Mutations in an antibody Fv modelled against a bacterial toxin-antitoxin repressor

Target, a cytotoxic translational repressor of a toxin-antitoxin stability system: MKWIIETTKKAGKQLNKLPESARLAYFTLAKEMELYGPYRTNWQHYGKLKNSDDCYHCHIVSGKPTYVVCWEIQDKKLKILEVYYVGTHENVPY

Starting Fv: VH: EVQLVESGGGLVQPGGSLRLSCAASGFTFDDSRMVWVRQAPGKGLEWVAFINWDGSNTYYADTMKGRFTISRDNSKNTLYLQMNSLRAEDTAVYYCTRLAEGGKLLDVWGQGTLVTVSS VL: DIQMTQSPSSLSASVGDRVTITCSASSSVSYAYWYQQKPGKSPKPWIYRTNNLASGVPSRFSGSGSGTDFTLTISSLQPEDFATYYCQHSDSFPYTFGQGTKVEIK

A model of the two together, with the target as the first chain:
């Protein structure tokens, strides 16, 4: 029943550079996705990214700066998703 | 120039083994998702296996489970397919291909390497 | 596994004809992907996310569809379009291909 949360190498490095508050917020999001899946409507600015192959985003910390997480559903049957961006809003890949 | 080059194909008897290699150049291989696809002579494309960037996750089509192993060596920019217990129906051209960054298109293909399984 | 079934298996058409290839999925999928393959060559990415042309693909090609039914259309067939076209889904592993549609020029 649990979702498998993969990260890209780039996103893994981005996680290691987060300030503590953003890192804790990320792990809260990741745990929710693991238990309840990728559709996180309870998170700020959650939405499906337009013109994407099943990609989603949300804000995990609002402020200076705002931190954003982007993920892609890789397998709806095996319940696999991949986080490919964790960083500031100004550097989002969309 | 982005390039994938397969090697290691050849003639092998049923029950035998082969290891295919795919040399990657022109892109960041160690943060890529890679796929093997095969094509039997005169037939269509068949998905074989997937591997994520560090090899921690792999997925196989059912017909290859237990016989084929996908792996990678990021220090050598090389993707592998170990094929064991080969059968006549494994005769095909094997393609190394890359999933596009941020997507699911197979955007780069090698020229393929032929594996022939015959008595 | 999700199966992709293409129709027709082959077709012959004249230069300038409008050609349509269909692909049906065994269950609803988000998008179709299309590849062109010429004899003796590797497949080339052709259409992604149902209706987006890959780099270098002529504008006479288009893709459409949703759910289980997808199409690739060539508005005015050219001699260089002789090839086999494969559809694919990407909802779950394995990302299976259709069996292919061979397009021949009369």
């Amino acid at each position: 029943m649990k979702w498998i949360i993969e990260t890209t190498k780039k996103a893994g490095k981005q996680l290691n550079k987060l300030p503590e508050s953003a890192r804790l917020a990320y792990f809260t999001l990741a745990k929710e996705m693991e238990l309840y899946g990728p559709y996180r409507t309870n998170w700020q600015h959650y939405g499906k990214l337009k013109n994407s192959d099943d990609c989603y985003h949300c804000h995990i910390v609002s402020g200076k700066p705002t931190y954003v997480v982007c993920w892609e559903i890789q397998d709806k049957k095996l319940k696999i998703l991949e986080v490919y961006y964790v960083g500031t809003h100004e550097n989002v890949p969309y | 120039e982005v390039q994938l080059v397969e090697s290691g194909g050849g003639l092998v008897q049923p029950g035998g083994s082969l290891r295919l290699s795919c040399a990657a150049s022109g892109f960041t291989f160690d943060d890529s998702r890679m796929v093997w696809v095969r094509q039997a002579p005169g037939k269509g494309l068949e998905w074989v296996a997937f591997i994520n960037w560090d090899g921690s996750n792999t997925y196989y089509a059912d017909t290859m489970k237990g016989r084929f192993t996908i792996s990678r060596d990021n220090s050598k920019n090389t993707l592998y397919l170990q094929m064991n217990s080969l059968r006549a129906e494994d005769t095909a051209v094997y393609y190394c291909t890359r999933l596009a960054e941020g997507g699911k298109l197979l955007d780069v293909w090698g020229q393929g390497t032929l594996v022939t399984v015959s008595s | 596994d999700i199966q992709m079934t293409q129709s027709p298996s082959s077709l012959s058409a004249s230069v300038g004809d409008r050609v349509t290839i269909t692909c049906s999925a065994s269950s609803s999928v988000s998008y179709a992907y299309w590849y062109q393959q010429k004899p003796g060559k590797s497949p080339k990415p052709w259409i992604y996310r149902t209706n987006n042309l890959a780099s270098g693909v002529p504008s006479r090609f288009s893709g459409s569809g949703s759910g289980t039914d997808f199409t690739l259309t060539i508005s005015s067939l050219q001699p260089e379009d002789f090839a086999t076209y494969y559809c694919q889904h990407s909802d779950s592993f394995p990302y299976t291909f259709g069996q292919g549609t061979k397009v021949e020029i009369k």

Heavy- and light-chain residues are prefixed H: and L:, target residues are unprefixed, and numbering is sequential along each chain. The site combined strand residues, including E6 and E72–D75, with helical K9 and K10 and the loops around D53 and K76. The heavy chain covered E6–K10 and reached E72, the light chain held Q74–K76, and both met D53. All structures were predicted, and each effect was derived by comparing models rather than by measurement.

(1) With H:G102F, predicted binding came out stronger than for the starting design. The CDR-H3 glycine had only grazed C55 and E72, whereas phenylalanine packed against Y84, probably filling unused space. L:F93 also gained contact with Q74. This design became the current lead.

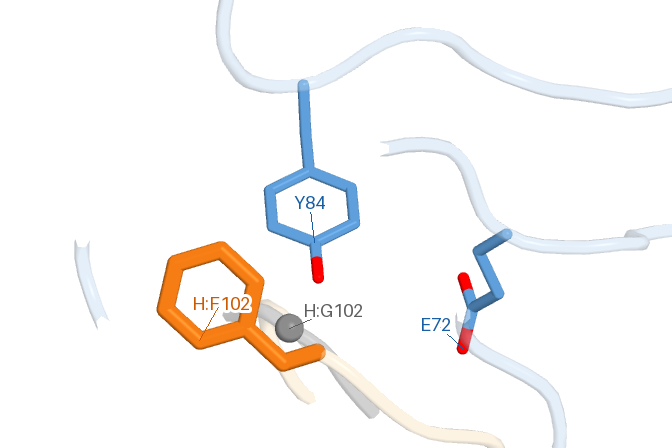
H:G102F near E72 and Y84, with the old side chain in gray, the new in orange and target residues in blue. Here and below, any dashes link polar atoms that lie close in one sampled model; some don't hold up in repeat predictions, and the text doesn't count them.

(2) Applied to the current lead, L:D91K was predicted to disfavor binding. The CDR-L3 aspartate had held K76 through packing, a salt bridge and a backbone hydrogen bond. Lysine kept only the packing, and the hydrogen bond from L:S30 to K76 also disappeared. Replacing an attractive charge pair with like charges was the likely cost.

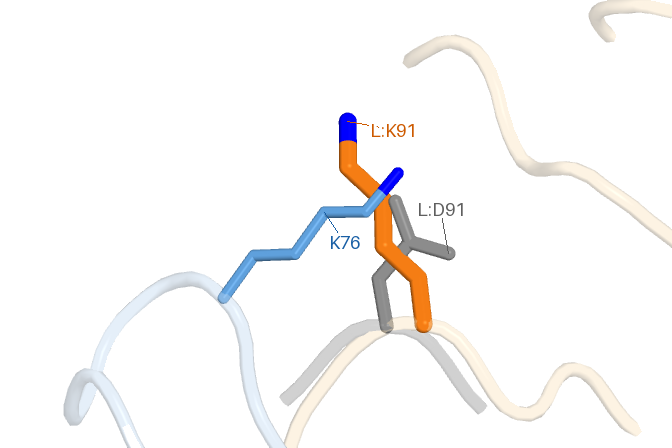
L:D91K beside K76.

(3) As far as modelled binding went, H:E101Q was about neutral. This CDR-H3 glutamate had paired with K10 in the starting design but had no persistent target contact in the current lead. Glutamine had none either, suggesting that the charge mattered little here. The mutation was not retained.

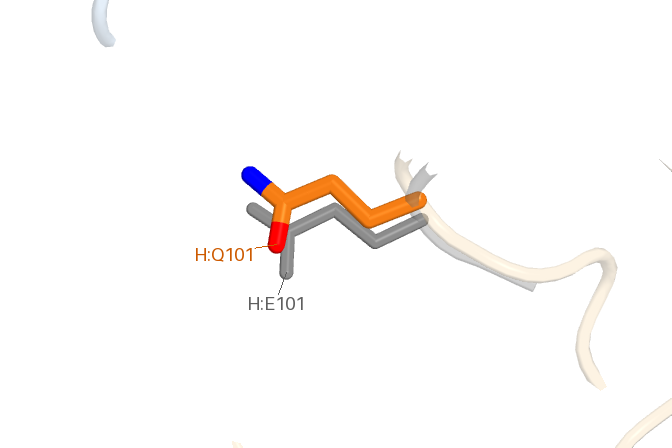
H:E101Q, with no target residue close enough to be drawn.

(4) With H:K104R, predicted binding was weaker than for the current lead. The CDR-H3 lysine had lain against D53 and E72 and hydrogen-bonded to the I73 backbone. Arginine kept that bond, formed a salt bridge with E72 and touched Q74, while L:D91 lost its packing against K76. The bulkier group may have disturbed its neighbours.

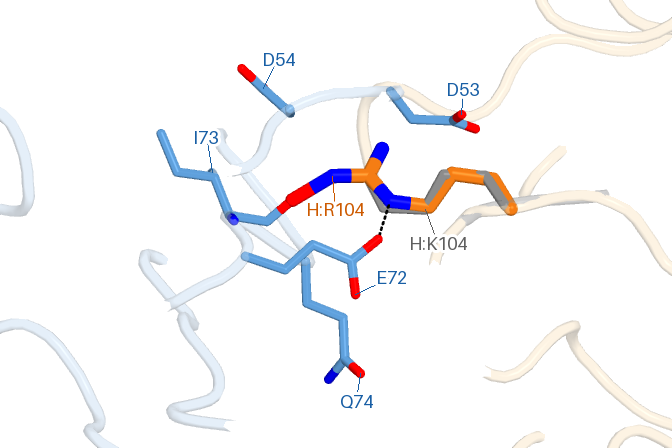
H:K104R among D53, D54, E72, I73 and Q74.

(5) H:G103N was essentially binding-neutral in the model. The CDR-H3 glycine's backbone hydrogen bond to E72 was lost, and asparagine only brushed D53 and E72. New contacts, H:F102 with P93 and a salt bridge from H:K104 to D54, may have compensated. The current lead was unchanged.

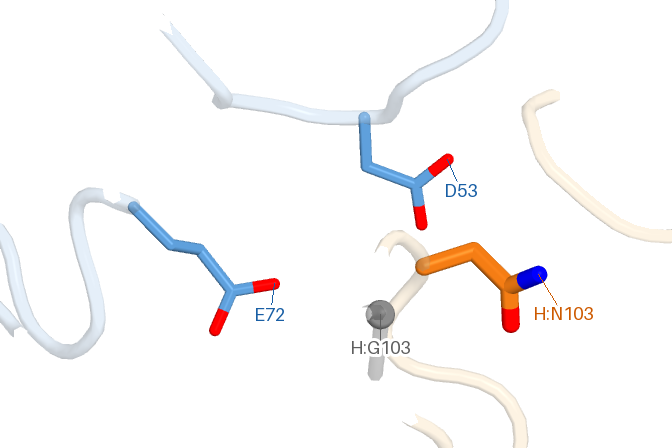
H:G103N near D53 and E72.

(6) For predicted binding, H:K104G was strongly detrimental. The complex could no longer be placed reliably, so no new contacts could be assigned. Glycine removed the positive charge, the chain that lay against D53 and E72, and the amine able to reach I73, suggesting that this lysine was an anchor.

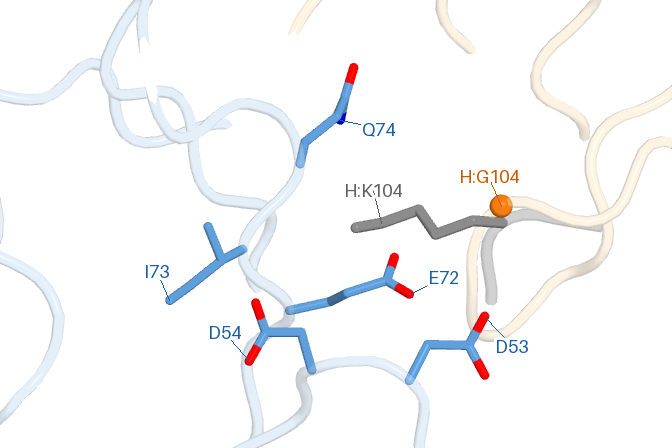
H:K104G superimposed on the earlier design's pose, with D53, D54, E72, I73 and Q74.

(7) With H:N52Q, binding was computed to be weaker than for the current lead. The CDR-H2 asparagine had hydrogen-bonded to E6, whereas glutamine bonded to E82 instead. The shorter amide apparently fitted better, although the exchange of partners alone did not explain the loss.

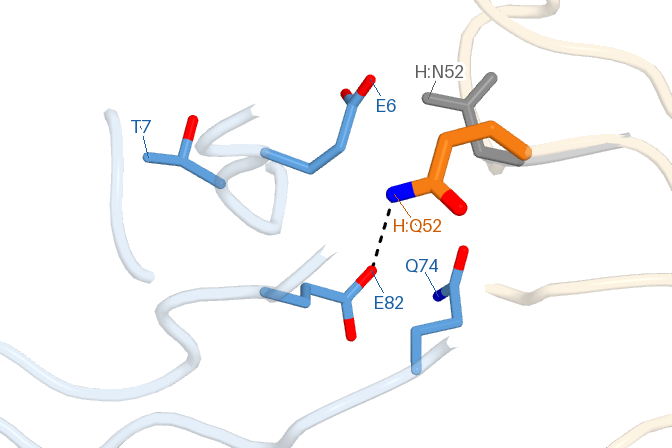
H:N52Q with E6, T7, Q74 and E82.

(8) Applied to the current lead, H:G103T was predicted to favor binding. The contacts did not readily explain this: threonine gave up glycine's backbone bond to E72 and only skimmed N51 and D53. H:F102 gained packing against target leucine L49, but several D53 contacts were lost and H:E101 approached the like-charged E72 and E82. Since asparagine had not helped, threonine's β-branch may have shaped the loop favorably. This design became the current lead.

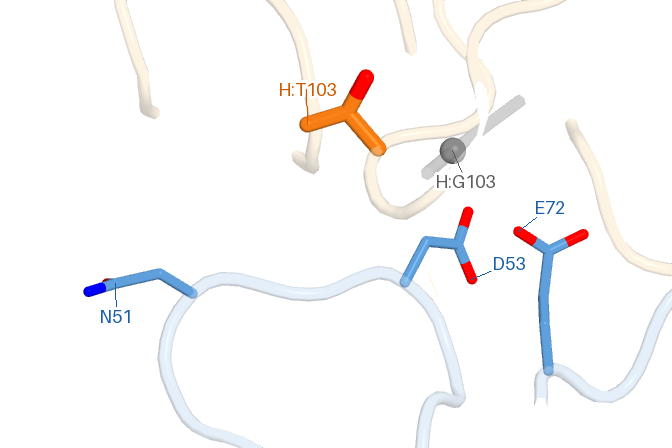
H:G103T near N51, D53 and E72.

(9) In terms of expected binding, L:F93W was highly detrimental. The CDR-L3 phenylalanine had packed against Q74 and D75, with its backbone hydrogen-bonded to D75. Tryptophan yielded no trustworthy arrangement of the complex, perhaps because the larger indole could not fit along this strand.

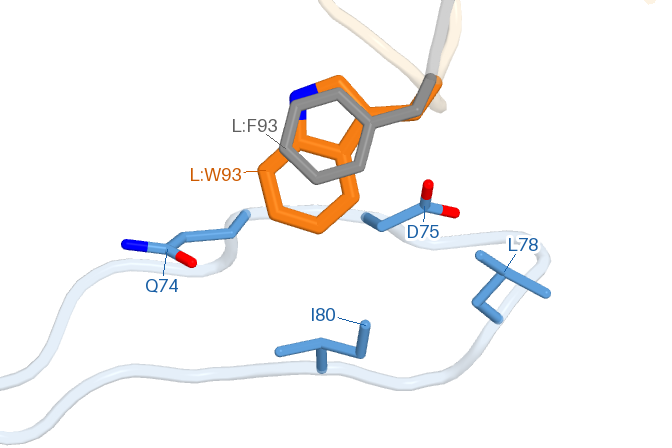
L:F93W with Q74, D75, L78 and I80.

(10) With H:F102I, predicted binding came out stronger than for the current lead, in which phenylalanine now rested against target residues L49, N51, S52 and C55. Isoleucine packed against S52, C55 and Y84 and preserved the backbone hydrogen bonds to D53 and E72, while H:N57 regained its bond to E6. A compact hydrophobe seemed to suit this spot better than a ring. The mutation was carried forward.

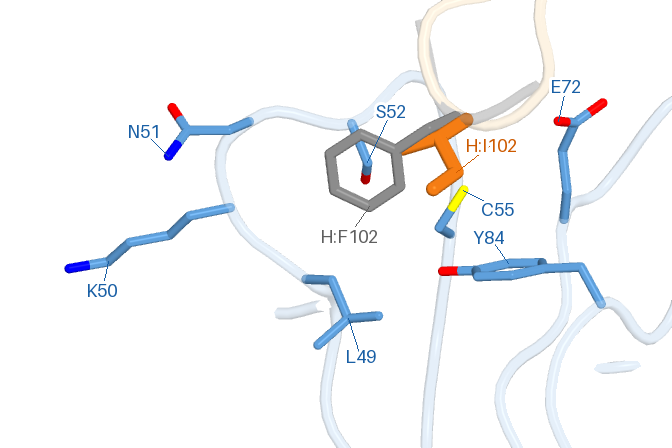
H:F102I among target residues L49, K50, N51, S52, C55, E72 and Y84.

(11) H:N57D was predicted to disfavor binding strongly. The CDR-H2 asparagine had packed against E6 and hydrogen-bonded to it. Aspartate, similar in size but lacking the amide donor, placed a negative charge beside that glutamate, making repulsion the probable cause. H:K104 also shifted its salt bridge from D53 to D54.

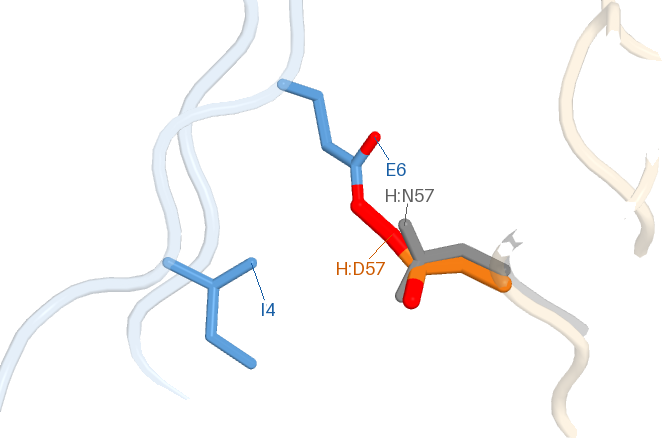
H:N57D near I4 and E6.

(12) As far as computed binding went, L:S90G was about neutral. The CDR-L3 serine had hydrogen-bonded to D53, while glycine made only marginal contact with Q74. The hydroxyl may have been dispensable because D53 had other partners. The current lead kept serine.

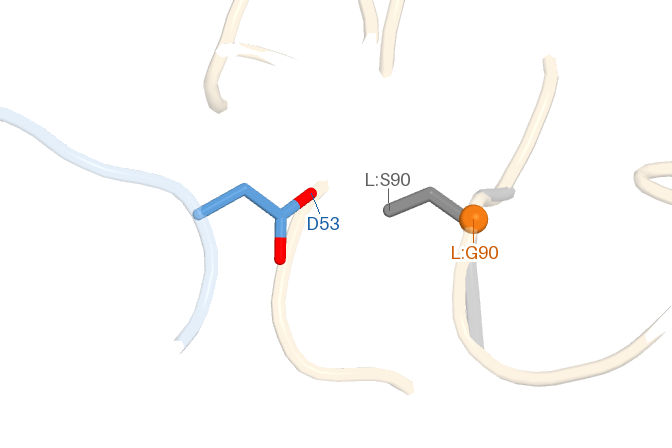
L:S90G near D53.

(13) With H:K104R, now alongside H:I102 and H:T103, predicted binding was far weaker than for the current lead. Lysine had formed a salt bridge with D53, and arginine extended this to D54 and E72. However, H:I102 lost its backbone bond to E72, L:D1 its salt bridge with K77, and L:D91 again its packing against K76. Extra charge pairs apparently could not offset a poorer fit.

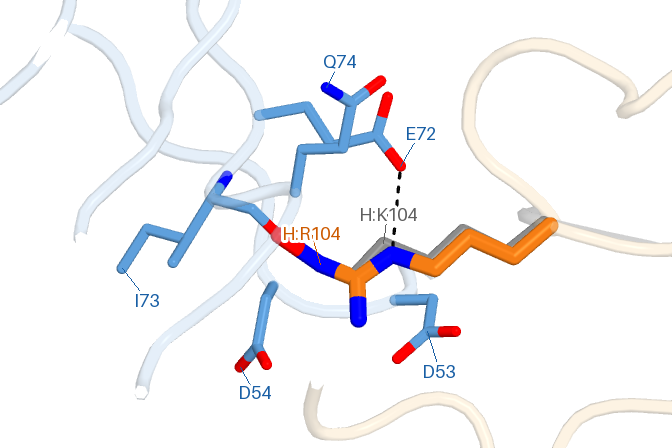
H:K104R in the later background, with D53, D54, E72, I73 and Q74.

(14) Applied to the current lead, H:F50Y left modelled binding about the same. The CDR-H2 phenylalanine had packed against Q74, whereas tyrosine hydrogen-bonded to it, and H:N52 gained packing against E6. The polar and nonpolar contacts seemed roughly interchangeable, and the mutation was not retained.

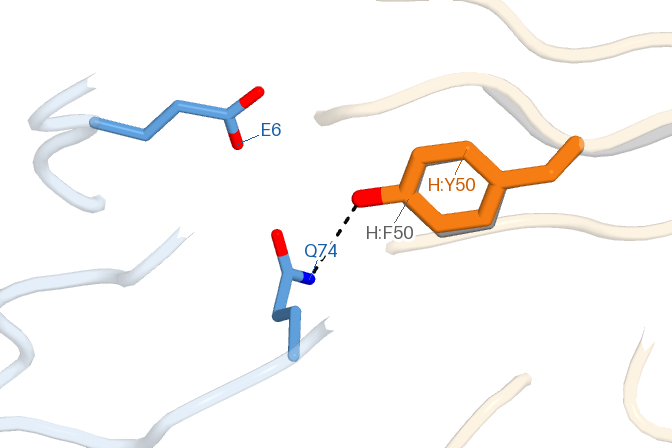
H:F50Y with E6 and Q74.

(15) For predicted binding, H:R33H was severely detrimental. The CDR-H1 arginine had formed salt bridges with E72 and E82. Histidine, shorter and mostly uncharged, managed only a hydrogen bond to E82, and H:D30 and H:D31 lost contacts with T8 and K9. Arginine probably both countered the acidic patch and steadied the loop.

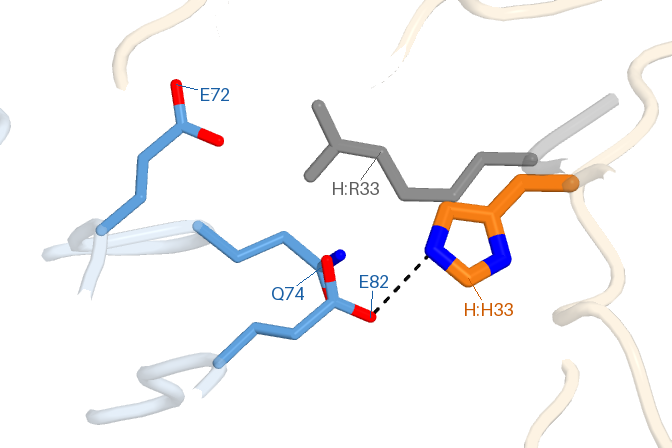
H:R33H with E72, Q74 and E82.

The best design overall was design 10, which carried H:G102I/H:G103T and was predicted to bind far better than the start, with a confidently modelled interface.

Final Fv: VH: EVQLVESGGGLVQPGGSLRLSCAASGFTFDDSRMVWVRQAPGKGLEWVAFINWDGSNTYYADTMKGRFTISRDNSKNTLYLQMNSLRAEDTAVYYCTRLAEITKLLDVWGQGTLVTVSS VL: DIQMTQSPSSLSASVGDRVTITCSASSSVSYAYWYQQKPGKSPKPWIYRTNNLASGVPSRFSGSGSGTDFTLTISSLQPEDFATYYCQHSDSFPYTFGQGTKVEIK

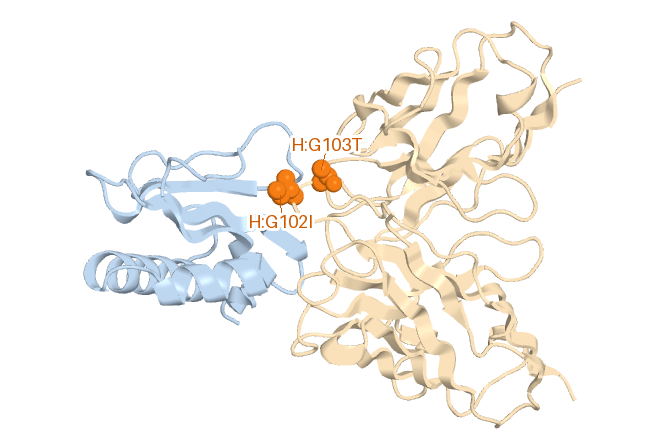
The final complex, with the target in pale blue, the binder in pale orange and side chains differing from the start as orange spheres.

The predictions favored specific positive side chains against the target's acidic centre: arginine at H:33 for E72 and E82, and lysine at H:104 for D53 and the I73 backbone. They also favored a compact hydrophobe at H:102 against S52, C55 and Y84, with threonine beside it at H:103. Asparagines at H:52 and H:57 suited the region around E6, aspartate at L:91 suited K76, and phenylalanine at L:93 suited Q74 and D75. H:D30, H:D31 and H:W53 held the T7–K10 segment but were not varied, while the mutations tried at H:50, H:101 and L:90 made little difference.

The models argued against like charges facing E6 or K76, shorter side chains at H:33 or H:104, and larger ones at H:52, H:104 or L:93, even where the larger residue added salt bridges.